# Shaping a nanobody against an NTF2 family protein

The target is a nuclear transport factor 2 (NTF2) family protein from a Gammaproteobacteria bacterium: MSRTSDIAEVRSIIEKYIQGSGTGDAELLRSIFHKDAVMMGAMGDDSMEGTPEPFFKMVDDAPPLLDSGADYLAEIVDIQVFGKAAIATLSEEGFFGMGFVDSFHLLNTDGEWKITSKVFNRD

The binder starts as this nanobody: QVQLQESGGGLVQAGGSLRLSCAASGSISRLKFVGWYRQAPGKQRELVAVIDDGGTNYADSVKGRFTISRDNAKNTVYLQMDSLRPEDTAVYYCNAILSYNEMEFYWGQGTQVTVSS

Backbone model:
């Protein structure tokens, strides 16, 4: 597979993250995260530390962002591919009224890209 | 077990004001994230305002008219609604996250706000 094809595949994974977040599709989100993924981030003076499972539950329990007037917008800032590993950066606003910058690490196992970590900061 | 209770709804004439309260009770001591939503008949529930340690945010339709605030000592969040319009008529719901590691939303039962012309 070419590097251009790998960048497009990684972009597709991040676009599914955006879609799952915006439409409230926790199953889609679970499908793009590695089973052993970690999720950590700063929430002002507080933090989230652990796995993505609480995030999936929140998305499942809440009204979808795109249907709730939250004005959800997201922009992929950067994608870099290093063989079977990748990093990506996403800027989000209107995520339940909050803004975030997210850093992703991804791994390709047997031709399938999955998110292995997300580290974020609440703006 | 945590429970959220909205209060302060009612009938008010256009141009009037109401203050909604969202109070938490139970074994949890502090609200970390609180949102107010509203749902008019036949419409989707929509976000109105949020407050957390990072600040506040408002839907465009209510900016300048509604103010969200909190009293952490009472585990209570307020929504001051000024310059009310008939289109603000809805059931208003609060929700809260009490632990970012759990990310569980707790929802209130709702309080009716009716704005007459």
């Amino acid at each position: 597979m070419s590097r251009t094809s790998d960048i497009a595949e990684v972009r597709s994974i991040i676009e599914k993250y955006i879609q799952g977040s915006g439409t409230g599709d926790a199953e889609l989100l679970r499908s793009i995260f590695h089973k052993d993924a970690v999720m950590m981030g700063a929430m002002g003076d507080d933090s989230m530390e652990g796995t993505p499972e609480p995030f999936f539950k929140m998305v499942d329990d809440a009204p979808p962002l795109l249907d709730s007037g939250a004005d959800y917008l997201a922009e992929i800032v950067d994608i870099q591919v290093f063989g079977k590993a990748a990093i990506a950066t996403l800027s989000e606003e209107g995520f339940f009224g909050m803004g975030f910058v997210d850093s992703f690490h991804l791994l390709n196992t047997d031709g399938e890209w999955k998110i292995t970590s997300k580290v974020f900061n609440r703006d | 077990q945590v429970q959220l209770q909205e209060s302060g709804g009612g009938l008010v004439q256009a141009g009037g004001s109401l203050r909604l309260s969202c109070a938490a009770s139970g074994s949890i001591s502090r609200l970390k994230f609180v949102g107010w939503y509203r749902q008019a008949p036949g419409k989707q529930r929509e976000l109105v305002a949020v407050i957390d340690d990072g600040g506040t945010n408002y839907a465009d339709s209510v900016k300048g008219r509604f103010t969200i605030s909190r009293d952490n000592a009472k585990n209570t969040v307020y929504l001051q609604m000024d310059s009310l319009r008939p289109e603000d008529t809805a059931v208003y719901y609060c929700n809260a996250i009490l632990s970012y590691n759990e990310m569980e939303f707790y929802w209130g039962q709702g309080t009716q706000v009716t704005v007459s012309s």

The site on the target combines a greasy patch (Met43, Met48, Pro54, Phe55, Met58, Phe96 and Met98) with charged residues, including Asp46, Lys57 and Arg122. The nanobody meets it with its three binding loops, CDR1 to CDR3, and part of its framework. Residues are numbered straight along each chain, not by an antibody scheme.

Every structure and binding outcome here is predicted, and none is measured. Each step makes one or more swaps in the binder and is compared with the working design, the best so far.

## CDR3 and the Met58 patch

Step 1 makes four CDR3 swaps: Tyr100Lys, Asn101Ala, Glu104Leu and Phe105Ile. Tyr100 rests on target Met43 and Asp46, Asn101 hydrogen-bonds to the backbone of target Glu49, Glu104 forms a salt bridge with target Lys57, and Phe105 lies against target Met58, Ala62 and Phe96. Predicted affinity decreases sharply, and the starting design stays. No reliable pose emerges. Losing two rings and two polar links together is probably too much, but no single swap can be blamed.

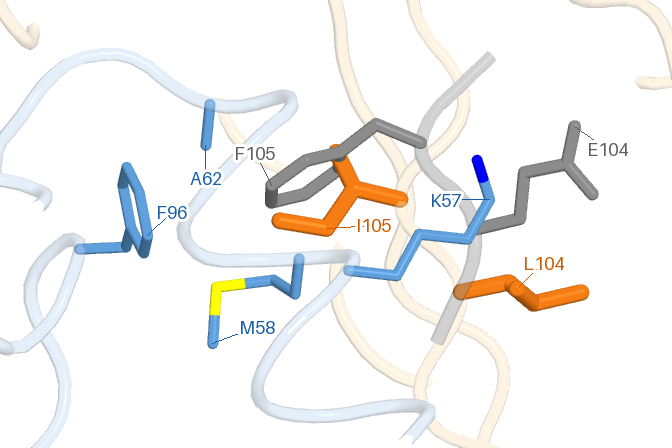
Phe105Ile and Glu104Leu near target Lys57, Met58, Ala62 and Phe96, with old side chains gray, new ones orange and target residues blue. Throughout, dashed lines are the polar contacts of just the one model drawn; the text goes by what most predictions agree on, which may be fewer bonds.

Step 2 tries Glu104Gly and Phe105Arg, replacing the same salt bridge and the ring beside target Met58. Computed binding goes far down, again without a trustworthy pose. Arginine would bring a charge into greasy surroundings, and glycine may loosen the loop. Both swaps are dropped.

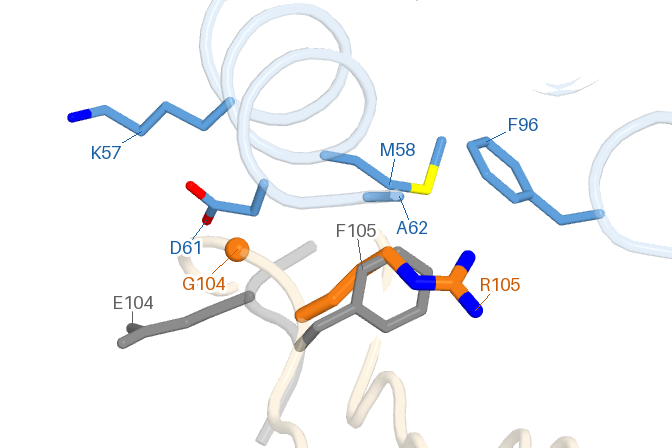
Phe105Arg and Glu104Gly near target Lys57, Met58, Ala62 and Phe96.

## Across the three binding loops

Step 3 pairs Val50Arg with Gly54Asp in CDR2. Val50 sits against target Gly97, while Gly54 only grazes target Arg122. Predicted affinity decreases, so neither is kept. Arg50 reaches target Met98 and hydrogen-bonds to the backbone of target Gly97, but binder Asn57 loses its own bond to that backbone. Asp54 forms no salt bridge with target Arg122. The new hydrogen bond may simply replace an old one, at the cost of confining a charge.

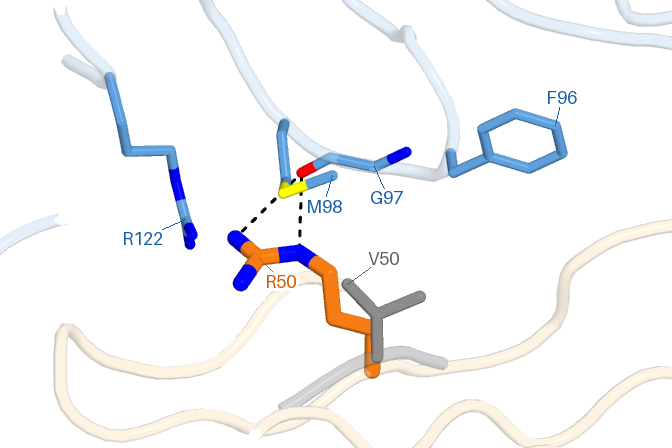
Val50Arg beside target Phe96, Gly97, Met98 and Arg122.

In step 4 the swaps are Arg30Tyr, at a CDR1 position with no steady contact, and Met103Phe, where the methionine touches target Pro54 and Met58. Computed binding goes down, and the pair is discarded. Tyr30 finds no partner. Phe103 adds target Met48 to the old contacts, while binder Glu104 stops leaning on target Lys57. A rigid ring may fit less comfortably here than a flexible chain.

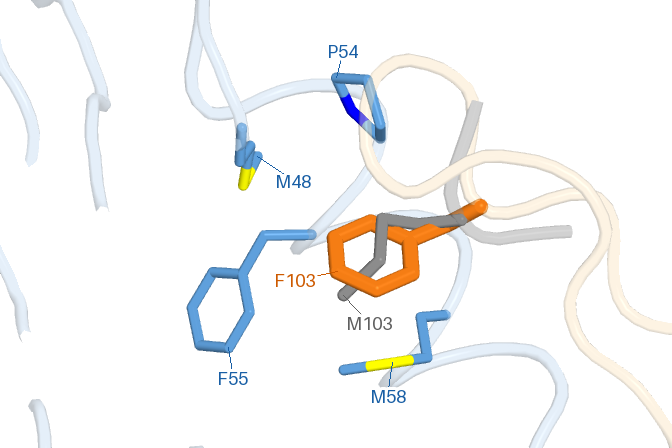
Met103Phe among target Met48, Pro54, Phe55 and Met58.

Step 5 is a single CDR1 swap, Phe33Tyr, at a ring that rests on target Met98. Predicted affinity increases, and Tyr33 enters the working design. It keeps the Met98 contact and adds a hydrogen bond to the backbone of target Phe96, although binder Lys32 loses some packing against target Asp46. The two side chains differ only by a hydroxyl, so the new bond is the likely reason.

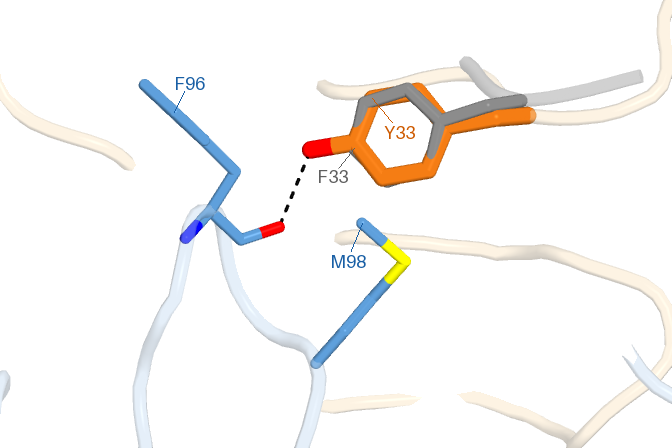
Phe33Tyr beside target Phe96 and Met98.

Step 6 combines Tyr33Val with Asn101His, replacing the residues that hydrogen-bond to the backbones of target Phe96 and Glu49. The result is a large decrease in predicted affinity, and both are rejected. There is no dependable pose to inspect, but valine has neither tyrosine's reach nor its hydroxyl, and histidine may not reproduce asparagine's geometry.

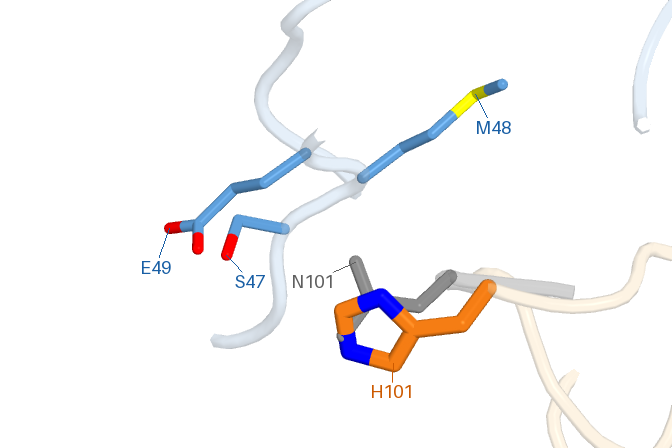
Asn101His near target Ser47, Met48 and Glu49.

Step 7 tests Tyr33Met with Glu104Leu. Tyr33 engages target Phe96 and Met98, and Glu104 pairs with target Lys57. Computed binding goes down steeply, leaving the working design as it was. Met33 still touches target Met98 and Leu104 touches target Lys57, but the hydrogen bond and salt bridge are gone, and binder Phe105 slips off target Phe96. Greasy contact alone apparently cannot replace what this pair supplied.

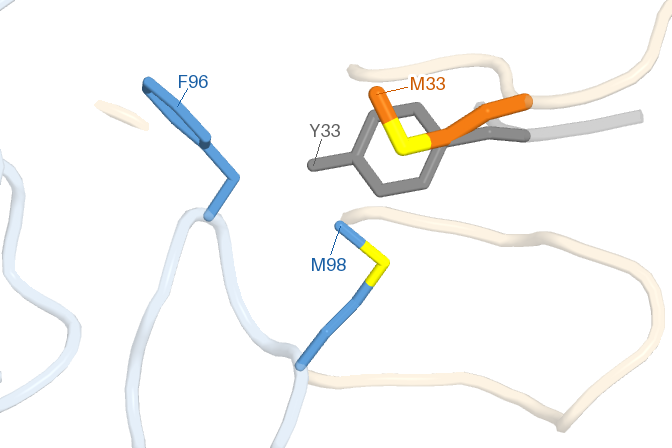
Tyr33Met beside target Phe96 and Met98.

Step 8 brings Gly54Val and Tyr100Gly. Gly54 hardly reaches target Arg122, whereas Tyr100 covers target Met43 and Asp46. Computed binding goes up, and both are carried forward. Val54 now lies against target Arg122, whose long side chain offers a partly nonpolar surface. Gly100 makes little contact, but binder Lys32 and Ile97 settle onto target Met43, and binder Met103 moves away from target Pro54. The gain could come from the valine, the rearrangement or both.

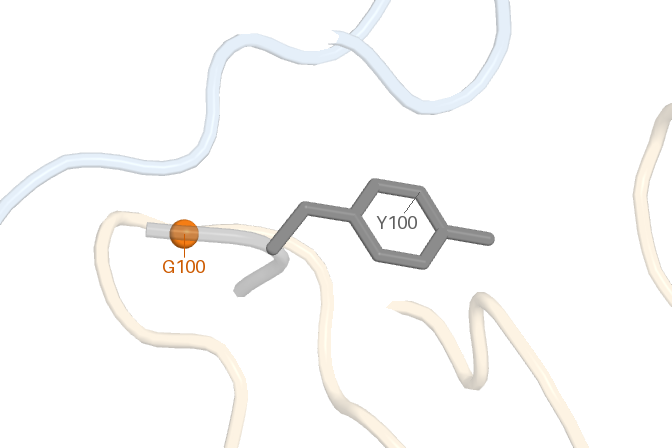
Tyr100Gly, with the old binder laid onto the new pose and no target residue close enough to be drawn.

Step 9 makes Arg30Ile and Asp52Glu. In the working design, Arg30 now forms a salt bridge with target Asp46, and Asp52 forms one with target Arg122. Predicted affinity decreases, and the swaps are set aside. Ile30 has no steady contact, while Glu52 preserves its bridge and adds some packing. The lost charge pair or the longer, more mobile acid might be responsible.

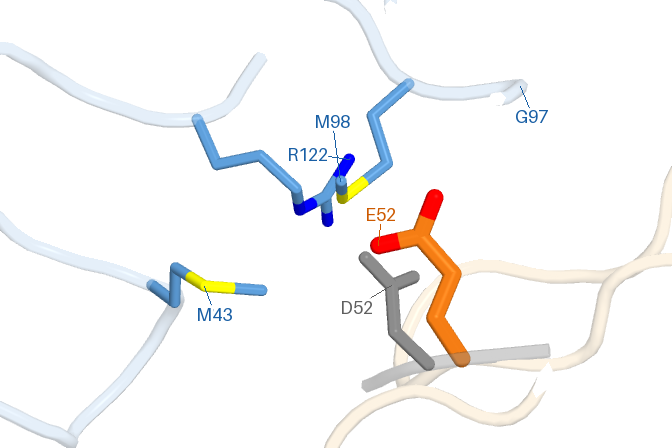
Asp52Glu near target Met43, Gly97, Met98 and Arg122.

## Around target Met43 and Pro54

Step 10 introduces Val50Thr and Ile97Gln. Val50 now only brushes target Phe96 and Gly97, and Ile97 presses against target Met43. Down goes computed binding, so neither stays. Thr50 is as loosely engaged as the valine, and Gln97 scarcely meets target Met43. Binder Met103 also leaves that methionine, and binder Asn57 loses its backbone hydrogen bond. Polar groups probably suit these greasy surroundings poorly.

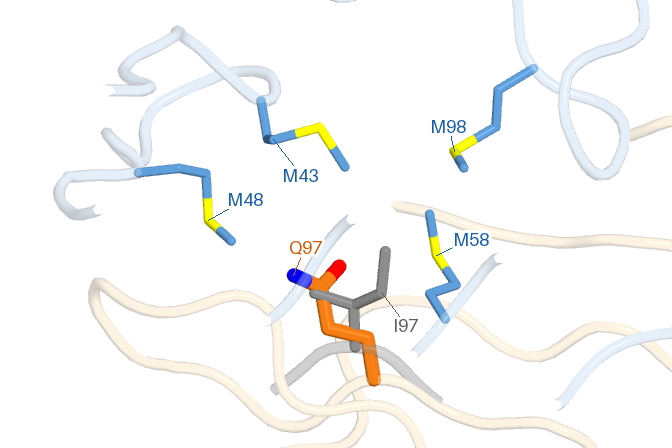
Ile97Gln near target Met43, Met48, Met58 and Met98.

Step 11 tries Ile97Val and Met103Ile. Ile97 touches target Met43, and Met103 reaches in among target Met39, Met43, Met58, Phe100 and Phe120. Predicted affinity decreases, and the working design stands. Val97 retains only glancing contacts, and Ile103 sits on target Met48 and Pro54 instead. New hydrogen bonds to the target backbone from binder Lys32 and Trp107 do not compensate. Shorter side chains seem to leave the patch underfilled.

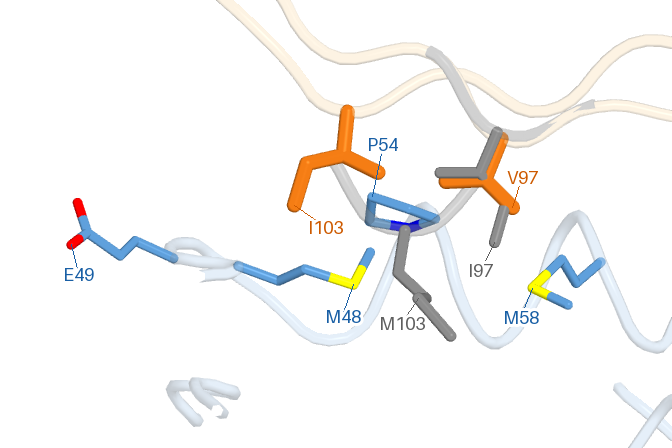
Met103Ile and Ile97Val near target Met48, Glu49, Pro54 and Met58, with the old binder laid onto the new pose.

Step 12 installs two threonines, Ile28Thr and Glu102Thr. Ile28 has no steady contact, and Glu102 rests on target Pro54. Predicted affinity increases, and both join the working design. Thr28 stays clear of the target, Thr102 keeps the proline contact, and the backbone of binder Gly100 gains a hydrogen bond to target Asp46. Removing an acid near target Glu49 may help, though the contacts do not settle the cause.

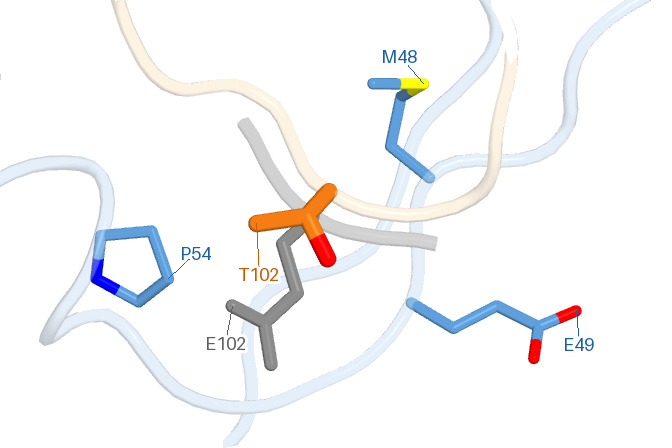
Glu102Thr near target Met48, Glu49 and Pro54.

Step 13 is Gly100Tyr alone, at the glycine whose backbone bonds to target Asp46. Computed binding is essentially unchanged, and Gly100 stays. The restored ring covers target Met43, Asp46 and Met48, but that backbone bond goes and binder Lys32 loses its hold on target Met43. The two arrangements look like an even trade, which suggests that Val54 contributed to the gain in step 8.

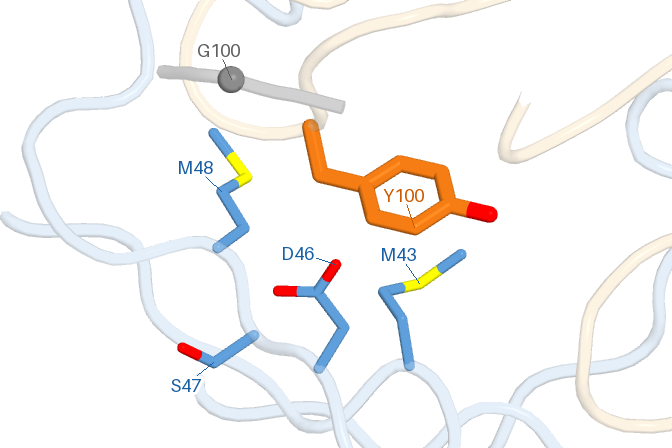
Gly100Tyr beside target Met43, Asp46, Ser47 and Met48, with the old binder laid onto the new pose.

## Polar links and the methionine cluster

Step 14 combines Tyr33Phe and Asp52Lys. Tyr33 touches target Phe96 and Met98 and bonds to the former's backbone, while Asp52 pairs with target Arg122. Predicted affinity decreases greatly, no credible pose remains, and both swaps are abandoned. The starting design docked with Phe33, so suspicion falls mainly on Lys52, which would set one positive charge against another.

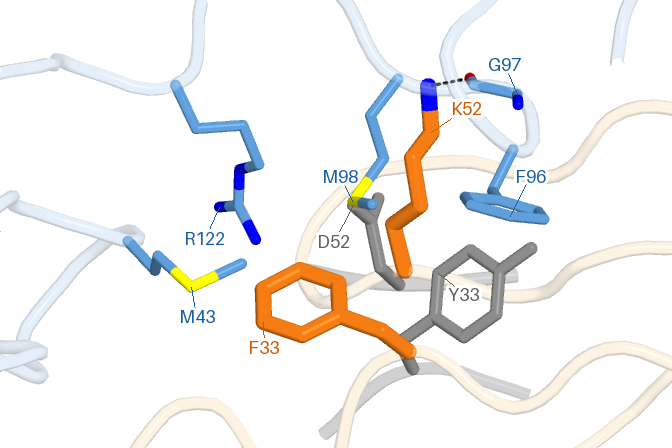
Tyr33Phe and Asp52Lys near target Phe96, Gly97, Met98 and Arg122.

Step 15 makes Tyr33Phe, Ile97Met, Thr102Asp and Met103Phe. Tyr33 holds its backbone bond, Ile97 now just skims target Met43, Met58 and Met98, Thr102 touches target Pro54, and Met103 nestles among target Met43, Met48, Met58, Phe100 and Phe120. Computed binding goes down, and none is retained. Met97 gains contact with target Met43, but Phe33 cannot make the hydrogen bond, Asp102 leaves the proline, and Phe103 keeps only target Met48. Several losses probably outweigh the gains.

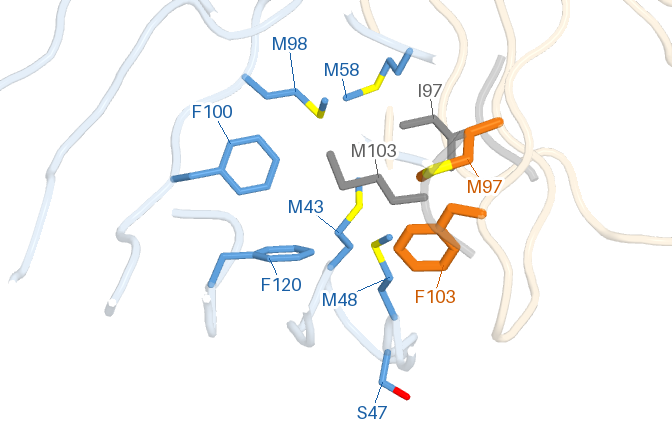
Met103Phe and Ile97Met near target Met43, Met48, Met58, Phe100 and Phe120.

Step 16 changes that same enclosed methionine alone, with Met103Leu. Predicted affinity holds about level, so Met103 remains. Leu103 has fewer partners, target Met58 and Phe120, yet apparently fills the space well enough. Unlike isoleucine, leucine branches away from the backbone, which may make it a closer stand-in for methionine.

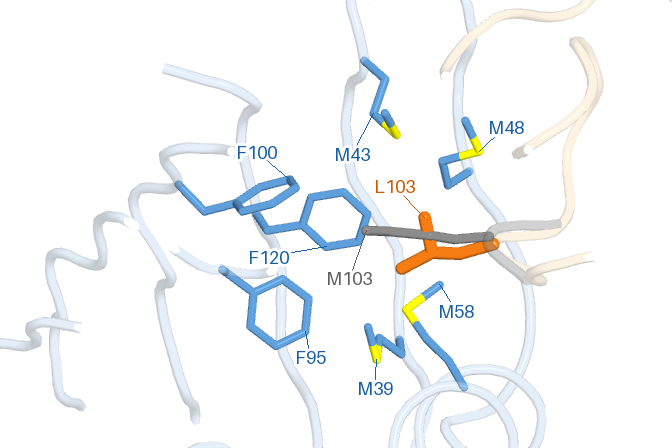
Met103Leu among target Met43, Met48, Met58, Phe100 and Phe120.

Step 17 pairs Lys32Asp with Gly100Phe. Lys32 lies along target Met43, bonds to its backbone and forms a salt bridge with target Asp46, which the Gly100 backbone also binds. Computed binding goes down, and the pair is not adopted. Phe100 covers target Met43 and Asp46 much as tyrosine does, but binder Asp32 and Asp53 now both lie near the acidic Asp46. Since a ring at position 100 was neutral in step 13, repulsion is the likelier cause.

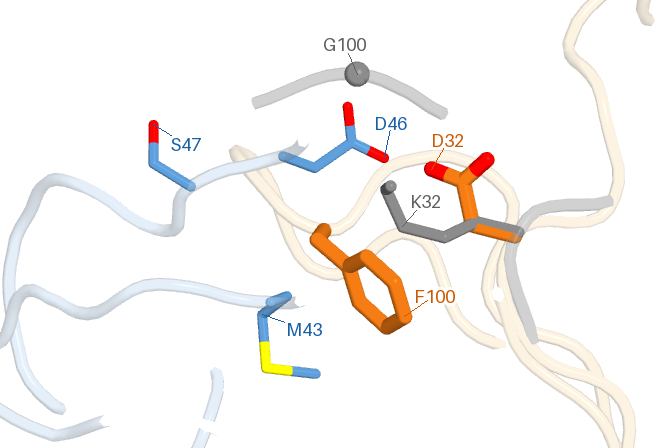
Gly100Phe and Lys32Asp near target Met43, Asp46 and Ser47, with the old binder laid onto the new pose.

Step 18 tries Asp52Asn and Gly100Leu, at the residues linked to target Arg122 and Asp46 respectively. There is a steep decrease in predicted affinity, and neither is kept. The pose shifts: Asn52 turns to target Phe96 and Met98, binder Tyr33 moves to target Met43 and Asp46, and binder Lys32 loses its packing there. Leu100 touches target Met43, Asp46 and Ser47. The Arg122 salt bridge may hold the binder in register, although the leucine could share the blame.

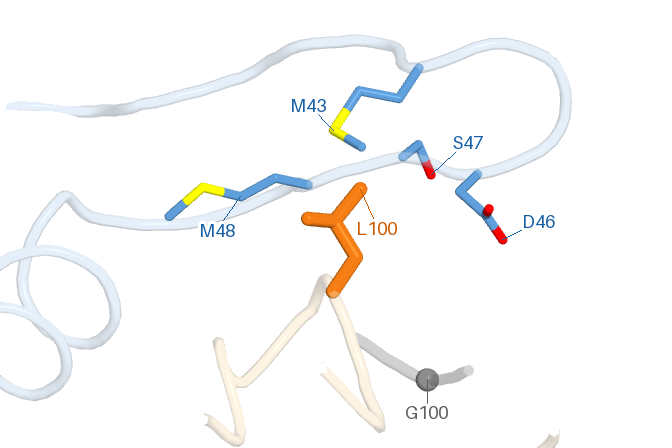
Gly100Leu beside target Met43, Asp46, Ser47 and Met48, with the old binder laid onto the new pose.

Step 19 makes Ser99Asp, Gly100Tyr, Met103Leu and Glu104Lys. Ser99 grazes target Asp46, Gly100 bonds to it, and Met103 fills the methionine cluster. Glu104, no longer paired with target Lys57, only brushes target Met58. Computed binding goes up, and all four are kept. Tyr100 covers target Met43, Asp46 and Met48, Leu103 meets target Met48, Pro54, Phe55 and Met58, and binder Asn101 regains its side-chain bond to the backbone of target Glu49. Asp99 and Lys104 make no steady contact. Tyr100 and Leu103 were each neutral alone, so they may cooperate, or the new charges may help indirectly.

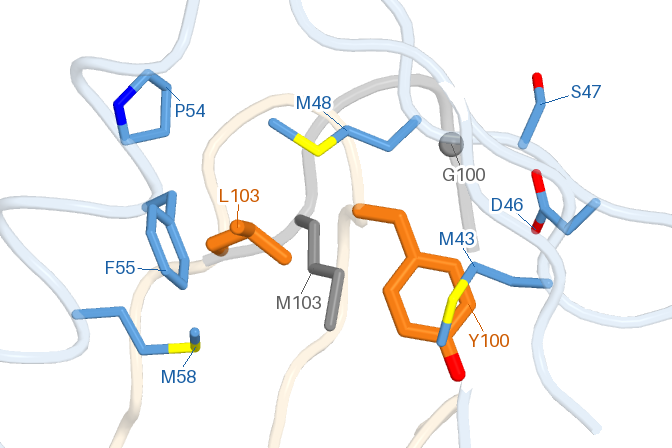
Met103Leu and Gly100Tyr against target Met43, Asp46, Met48, Pro54, Phe55 and Met58.

## What this target wants from a binder

The best design overall is the product of step 19: QVQLQESGGGLVQAGGSLRLSCAASGSTSRLKYVGWYRQAPGKQRELVAVIDDVGTNYADSVKGRFTISRDNAKNTVYLQMDSLRPEDTAVYYCNAILDYNTLKFYWGQGTQVTVSS

It differs from the start by Ile28Thr, Phe33Tyr, Gly54Val, Ser99Asp, Glu102Thr, Met103Leu and Glu104Lys. Its predicted affinity is far higher, and its interface is modelled with confidence.

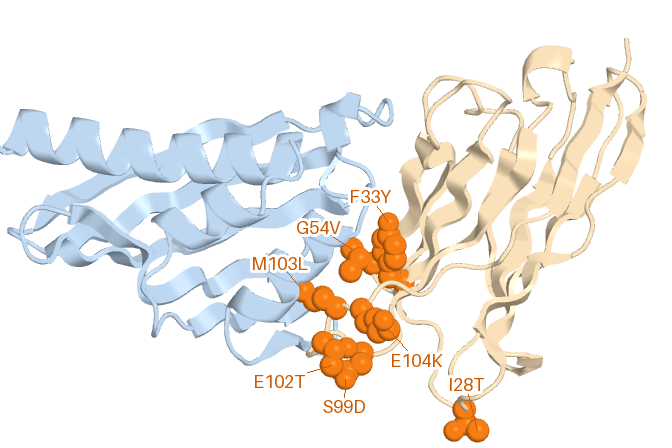
The whole final complex, with the target pale blue, the binder pale orange and the side chains that differ from the start as orange spheres.

The predictions favor nonpolar side chains over the target's greasy patch: leucine or methionine at binder position 103, phenylalanine at 105 and isoleucine at 97, with Val50 and the framework's Leu47 and Trp107 alongside. Position 100 accepts tyrosine or glycine, position 102 does well with threonine, and position 104 need not be acidic.

Around that patch they favor well-placed polar links. Binder Tyr33, the only improvement isolated by a single swap, bonds to the backbone of target Phe96, while binder Asn57 and Asn101 bond to the backbones of target Gly97 and Glu49. Target Arg122 suits an aspartate at binder position 52 with a valine at 54, and target Asp46 suits a lysine at 32.

The changes to avoid are known mostly from combined swaps, so each is less certain alone. The predictions disfavor removing the hydroxyl at binder position 33 or the ring at 105, neutralizing or reversing the charge at 52, and placing an acid at 32. They also run against polar side chains at 50 and 97, and against phenylalanine or isoleucine at 103.